# Shaping a minibinder for a PUA-like RNA-binding domain

How can a small helical protein fit a surface that mixes oily side chains, charged groups and exposed backbone? Burying nonpolar surface is generally favorable, but polar groups that lose their water need new partners. Our target poses this problem: it is the rRNA small subunit methyltransferase F RNA-binding PUA-like domain-containing protein from a candidate division WOR-3 bacterium.

Target sequence: MVEKILKEIKNRFGIPEEVFTNWKLVLAGDLWIMSDEAYAFPIKNFSRRGIRLVRVYRDGYKLTTAGIQIFGKYATRNVLEISPEQVEDYLEGKDLFMNSSNVENGQVIVKCGDDYLGSGLYVNGKIKNQLPKGRRWY

Starting minibinder, 85 residues: MSREELAEELIAALEIHIKMLREAGGDYFTRKLAEGLESLLEDLKRGNFSDEVREKVEELERLAKANEFSQSQEIARAMRKFMDS

Co-folded model of the target and the binder:
């Protein structure tokens, strides 16, 4: 199951599976990624370990905001550059309009410069914002 | 569980998590999150629980939530509860 998820992430975003070889991957509903130390030494009163990398749905997989901010730099497909002017709109939860011949409909990774900001849903020239409304940066 | 034992667990959680975030080498936000958690670790070790530290804990809890850093959120919440106990 983990191998299938990583293969689908690679197919969608071009993130090589080798990026994850030095990490521990734990499937507990969603796919979590953590260091060897975090895996080996669970702390009694803390239920969460590491970073939620992939949300697992009945009909697909979605990279998380944290996963994109850490591993988006390794992506070679379906990465969408936005302008500094568009960053504020994106972080406020607004949809963005742009044409891009380099992305396919579906989840995209949104970046500005060296910052990999989070997820978007690209549909025919529109990027639907997928930042949670109650979790927006501000 | 004693207050000292709770503090030791919180310190261990912070140390392991901070190291993991630094090894991951994420973007600007991930670096700011790690810096903030390091600052809280030092405050915890010194027993410094001023209003300024409370504000830092609350801000980090909010920022971790907003960016889906679920373990960072849990740790910040635990530190806030520890300071209030």
């Amino acid at each position: 199951m983990v191998e299938k998820i990583l293969k689908e992430i690679k197919n969608r975003f071009g993130i090589p599976e080798e990026v994850f070889t030095n990490w521990k991957l734990v499937l507990a509903g969603d796919l979590w990624i953590m260091s060897d130390e975090a895996y080996a030494f669970p702390i009694k009163n803390f239920s969460r370990r590491g970073i939620r990398l992939v949300r697992v749905y009945r009909d697909g997989y979605k990279l998380t905001t944290a996963g994109i901010q850490i591993f988006g730099k390794y992506a070679t497909r379906n990465v969408l550059e936005i302008s500094p002017e568009q960053v504020e709109d994106y972080l406020e939860g607004k949809d963005l309009f742009m044409n891009s011949s380099n992305v396919e409909n579906g989840q995209v990774i949104v970046k500005c410069g060296d910052d990999y900001l989070g997820s978007g849903l690209y549909v025919n020239g529109k990027i639907k914002n997928q930042l949670p409304k109650g979790r927006r940066w501000y | 569980m004693s207050r000292e034992e709770l503090a030791e667990e919180l310190i261990a959680a912070l140390e392991i998590h901070i190291k993991m975030l630094r090894e991951a080498g994420g973007d600007y936000f991930t670096r700011k999150l790690a810096e903030g958690l390091e600052s809280l670790l030092e405050d915890l070790k010194r027993g410094n629980f001023s209003d300024e530290v409370r504000e830092k804990v609350e801000e980090l809890e909010r920022l971790a939530k907003a960016n889906e850093f679920s373990q960072s959120q849990e740790i910040a919440r635990a530190m806030r509860k520890f300071m209030d106990s």

Every structure and binding effect described here is predicted by computation, not measured. Each design modifies the current lead, the best sequence so far, and is compared with it. Substitutions always refer to the binder.

## Design 1: F69S

F69S, in the loop before helix 4, is predicted to be severely damaging. The phenylalanine rests against target A66 and I70, whereas serine finds no lasting partner. Losing this nonpolar cover probably outweighs a new contact between binder M20 and target I33. The starting sequence remains the current lead.

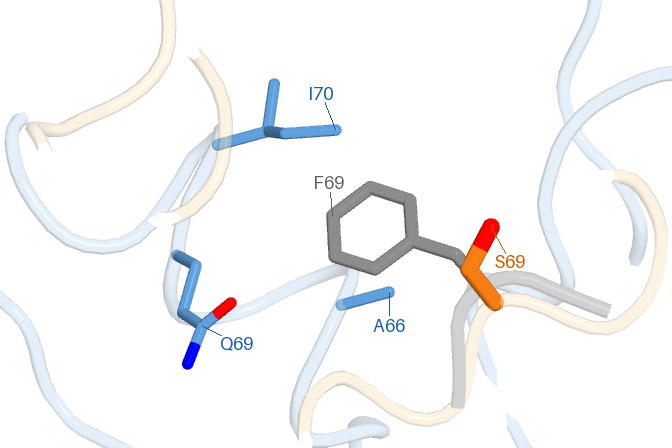
F69S beside target A66, Q69 and I70, with the old side chain gray, the new one orange and target residues blue. These views use one predicted model apiece and draw its polar contacts as dashes; some don't hold up in repeat predictions, and the text doesn't count them.

## Design 2: Q71L

With Q71L in helix 4, predicted affinity decreases. Leucine still lies against target R48 and R49, but cannot reproduce glutamine's hydrogen bonds to the backbone of target R48 and G50. Contacts gained elsewhere do not compensate, suggesting that the amide matters as well as the shape. Glutamine stays.

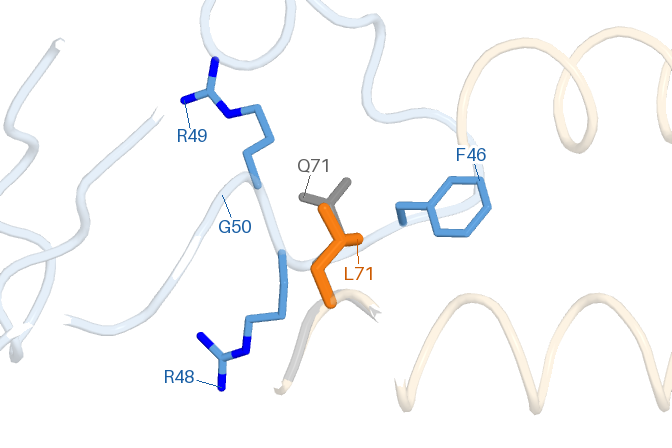
Q71L with target F46, R48, R49 and G50.

## Design 3: G26S and F29L

Combining G26S, in the loop after helix 1, with F29L in helix 2 is expected to hurt. Position 29 trades target W137 for Q69, serine only grazes target K73, and binder G25 loses its backbone hydrogen bond to that lysine. Either the lost tryptophan contact or a disturbed loop could be responsible. Neither substitution is kept.

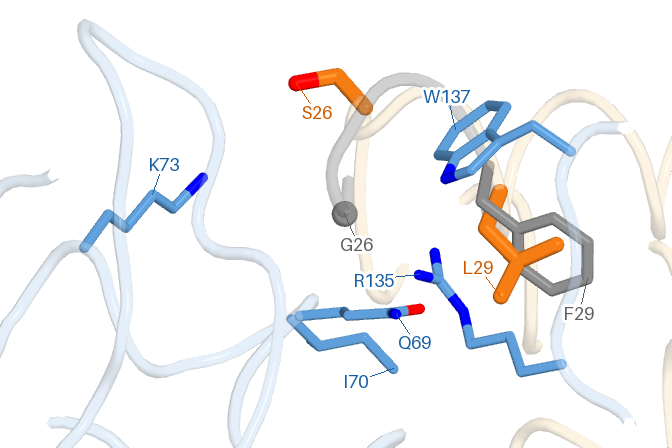
G26S and F29L among target Q69, I70, K73, R135 and W137.

## Design 4: E9S and A66V

E9S in helix 1 and A66V in helix 3 are together predicted to be advantageous. Serine gives up glutamate's hydrogen bond to target N45 and most of its contact with I43, while binder A13 and I16 now settle against that isoleucine. Valine, like alanine, meets target R135. The smaller residue at position 9 may let helix 1 sit more snugly, although the two effects cannot be separated. This design becomes the current lead.

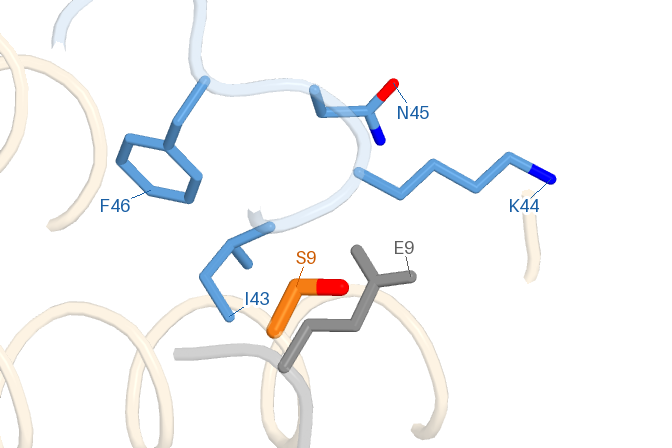
E9S near target I43, K44, N45 and F46.

## Design 5: M20L

The helix 1 substitution M20L is predicted to be tolerated, with no clear gain. Leucine retains methionine's contacts with target W23, M34, S35 and I51, dropping only G50. This site appears to accept either hydrophobic shape. The current lead keeps methionine.

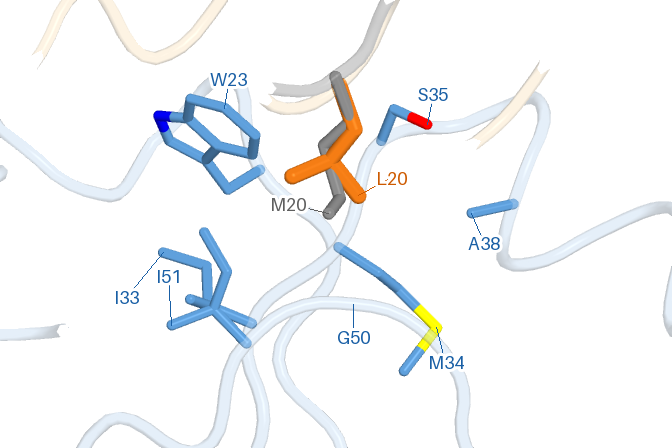
M20L amid target W23, I33, M34, S35, A38, G50 and I51.

## Design 6: S70D

Introducing S70D at the start of helix 4 increases predicted affinity. Serine lies against target W32 and hydrogen-bonds to R52. Aspartate preserves the tryptophan contact, reaches target R48 and forms a salt bridge with R52. A carboxylate plausibly suits these positively charged neighbors better than a neutral hydroxyl. S70D is carried forward.

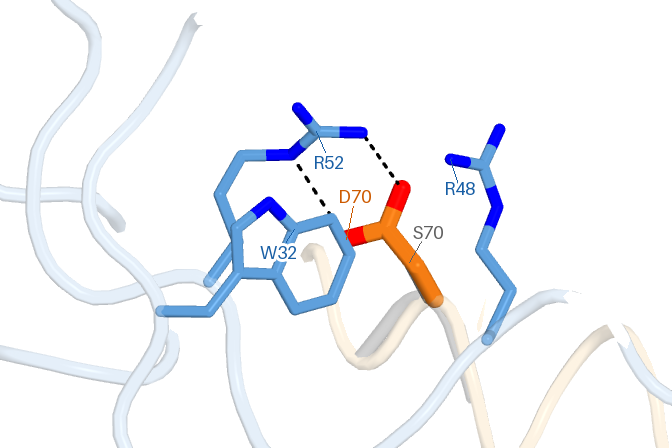
S70D with target W32, R48 and R52.

## Design 7: L63M and E74N

L63M in helix 3, paired with E74N in helix 4, is predicted to be damaging. Methionine loses leucine's contact with target W137. The shorter asparagine only brushes target F46 and R48, forfeiting glutamate's hydrogen bonds to the S47 side chain and the S47 and R48 backbone. Binder Q71 also loses its bond to target G50. Either substitution could explain the decline, and both are discarded.

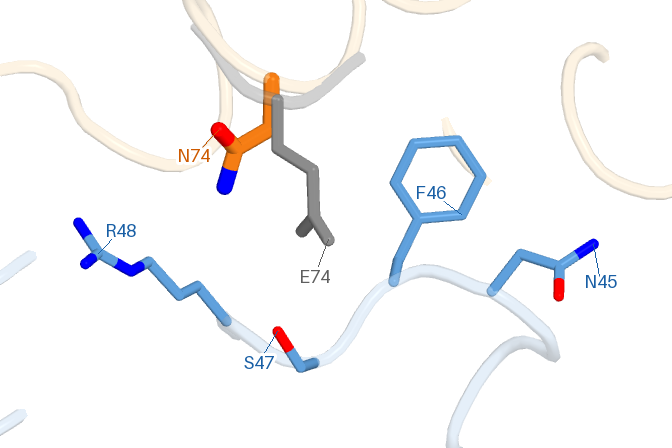
E74N alongside target N45, F46, S47 and R48.

## Design 8: A13R and G25A

When A13R in helix 1 accompanies G25A in the following loop, predicted affinity decreases sharply. Position 25 retains its backbone hydrogen bond to target K73. Position 13, however, leaves target I43 and F46 for F41, and binder L10 and I16 lose their respective contacts with F46 and I43. Arginine may be too bulky to let the helix lie as before, though G25A could contribute. The current lead stands.

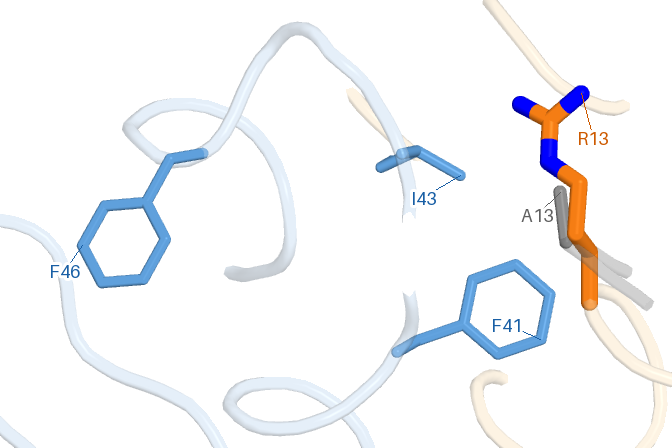
A13R near target F41, I43 and F46.

## Design 9: E23M and K32Q

E23M in helix 1 and K32Q in helix 2 leave predicted affinity about the same. Methionine rests on target N22, W23 and S35, a patch that glutamate hardly reaches. Glutamine loses lysine's marginal contact with target W137, and the bond from binder G25 to target K73 disappears. Gains and losses may cancel, and neither substitution is adopted.

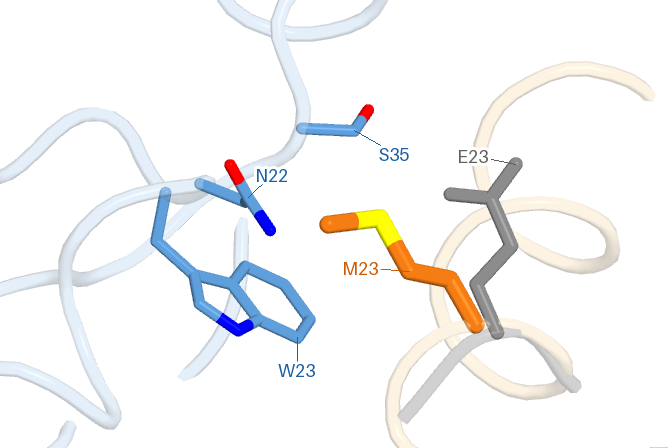
E23M beside target N22, W23 and S35.

## Design 10: R46K and D70P

The pairing of R46K in helix 2 with D70P in helix 4 is expected to hurt. Neither residue at binder position 46 steadily engages the target. Proline still meets target W32 and R48 but cannot form the salt bridge to R52. Together with design 6, this points to the lost charge as the likely cost. The current lead is unchanged.

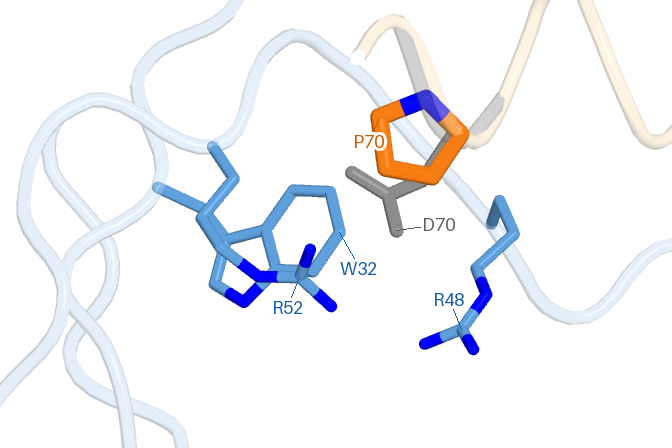
D70P with target W32, R48 and R52.

## Design 11: R62D

R62D reverses a charge in helix 3 and is predicted to be tolerated, without clear benefit. Arginine's hydrogen bond to the backbone of target R136 gives way to glancing contacts with R135 and Y138, while binder E68 gains contact with target P132. That hydrogen bond appears dispensable, but the current lead retains arginine.

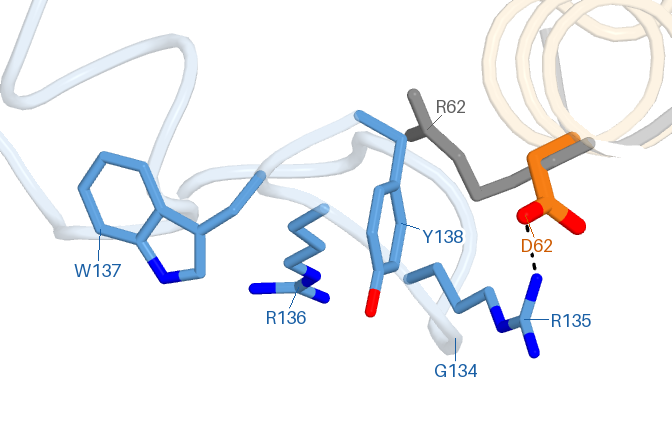
R62D beside target G134, R135, R136, W137 and Y138.

## Design 12: A13I and E74R

Together, A13I in helix 1 and E74R in helix 4 are predicted to be highly damaging. Isoleucine keeps target I43 but exchanges F46 for F41, and neighboring contacts shift much as in design 8. Of glutamate's contacts, arginine retains only the hydrogen bond to the backbone of target R48, a partner that binder Q71 no longer hydrogen-bonds to. Crowding at position 13 and positive charge beside a basic target loop may both contribute. The pair is dropped.

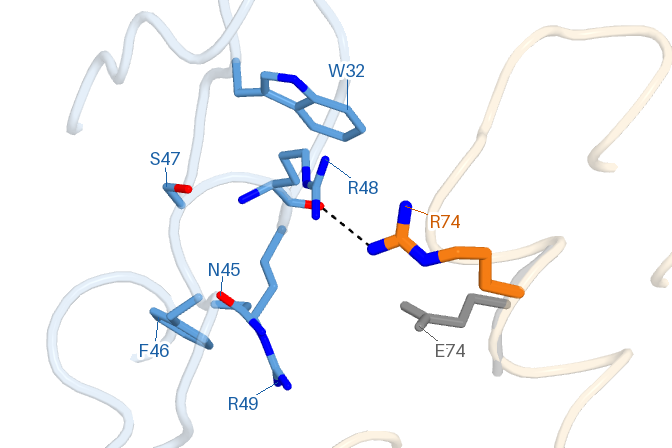
E74R among target W32, N45, F46, S47, R48 and R49.

## Design 13: N67S and F69E

With N67S at the end of helix 3 and F69E in the next loop, predicted affinity decreases. Serine preserves asparagine's hydrogen bonds to the target's A66 backbone and Q69. Glutamate merely skims target G50, I51 and A66, losing phenylalanine's close fit against A66 and I70. Design 1 makes the missing ring the likelier cause. Neither substitution advances.

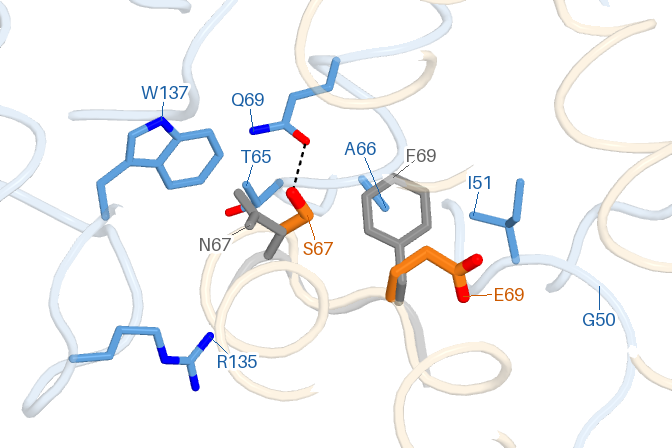
N67S and F69E with target G50, I51, T65, A66, Q69, R135 and W137.

## Design 14: D27A and K65E

D27A, in the loop before helix 2, and K65E in helix 3 are jointly expected to help. Alanine removes a negative charge near target D115 and keeps the backbone hydrogen bond with Q69, while trading a bond to the backbone of target Y116 for packing against that residue. Glutamate forms a salt bridge with target R135, where lysine has no stable partner. Binder T30 also gains hydrogen bonds to target Q69, although binder F29 and R62 each lose an interaction. Better charge matching at either site could explain the gain, and both substitutions enter the current lead.

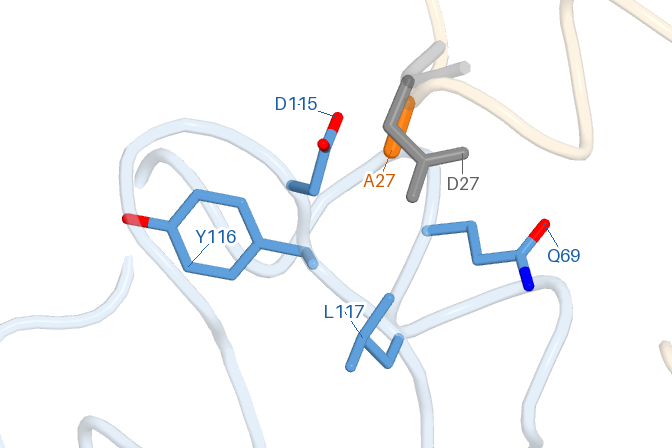
D27A near target Q69, D115, Y116 and L117.

## Design 15: V66A and N67I

V66A and N67I, adjacent in helix 3, produce little change in predicted affinity. Alanine loosens valine's contacts with target R135 and W137. Isoleucine loses the hydrogen bond to target Q69, but lies against target T65 and keeps the backbone bond with target A66. New hydrogen bonds from binder S9 and the F29 backbone may help offset the losses. The current lead stays as it is.

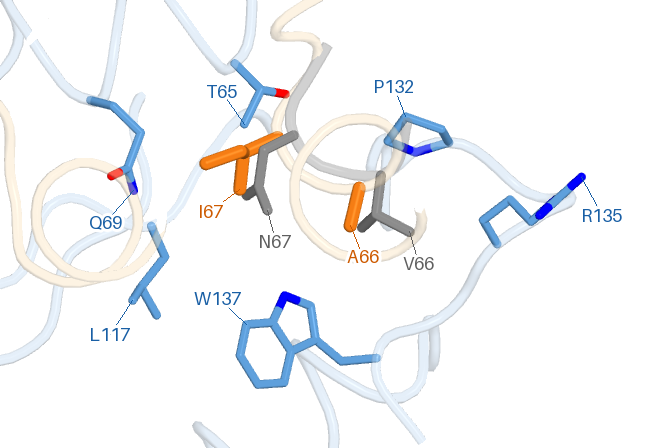
V66A and N67I among target T65, Q69, L117, P132, R135 and W137.

## Design 16: A24L and F29M

A24L in helix 1 with F29M in helix 2 is predicted to be tolerated, leaving binding about level. Leucine meets target W23 and I70, just as alanine does. Methionine loses target L91 but holds W137, unlike the leucine in design 3, which suggests that reaching the tryptophan matters more than aromaticity. Neither substitution is retained.

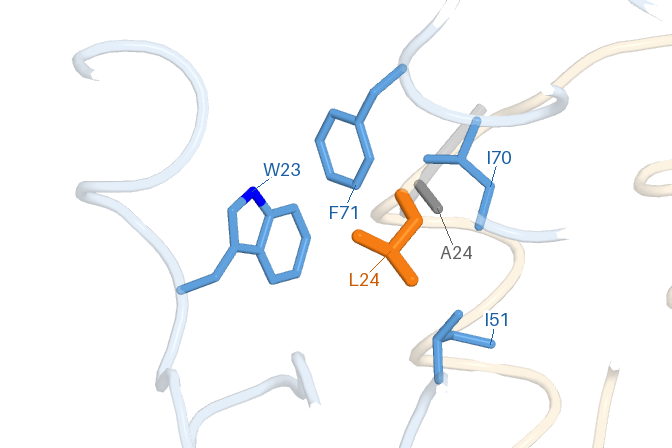
A24L beside target W23, I51, I70 and F71.

## The resulting binder

Design 14 is the best overall. It carries E9S, D27A, K65E, A66V and S70D, is predicted to bind far better than the starting sequence, and has a confidently modelled interface.

Final sequence: MSREELAESLIAALEIHIKMLREAGGAYFTRKLAEGLESLLEDLKRGNFSDEVREKVEELERLAEVNEFDQSQEIARAMRKFMDS

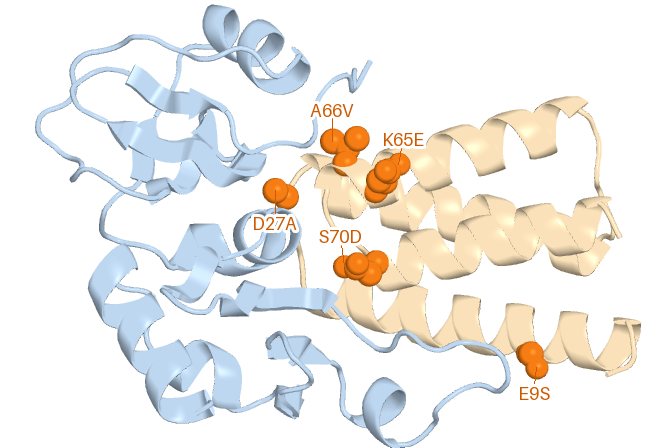
The final complex, with the target pale blue, the binder pale orange and side chains that differ from the start shown as orange spheres.

## What this target wants from a binder

The predictions favor nonpolar cover at several sites: phenylalanine at binder position 69 against target A66 and I70, methionine or leucine at 20, and phenylalanine or methionine at 29 to reach target W137. Alanine appears to suit position 13, where helix 1 approaches target I43 and F46, although the larger alternatives appear only in paired substitutions.

Among polar groups, they favor binder Q71 and probably E74 for hydrogen bonding to the target backbone between S47 and G50, and D70 opposite target R52. Binder K19 and E68 form modelled salt bridges with target E37 and R55, respectively, but their importance is untested. Alanine at 27 and glutamate at 65 are favored as a pair, as are serine at 9 and valine at 66. Binder positions 23, 24, 62 and 67 appear more permissive.

The predictions argue against serine or glutamate at 69, bulk at 13, and replacements at 70, 71 or 74 that give up their salt bridge or hydrogen bonds.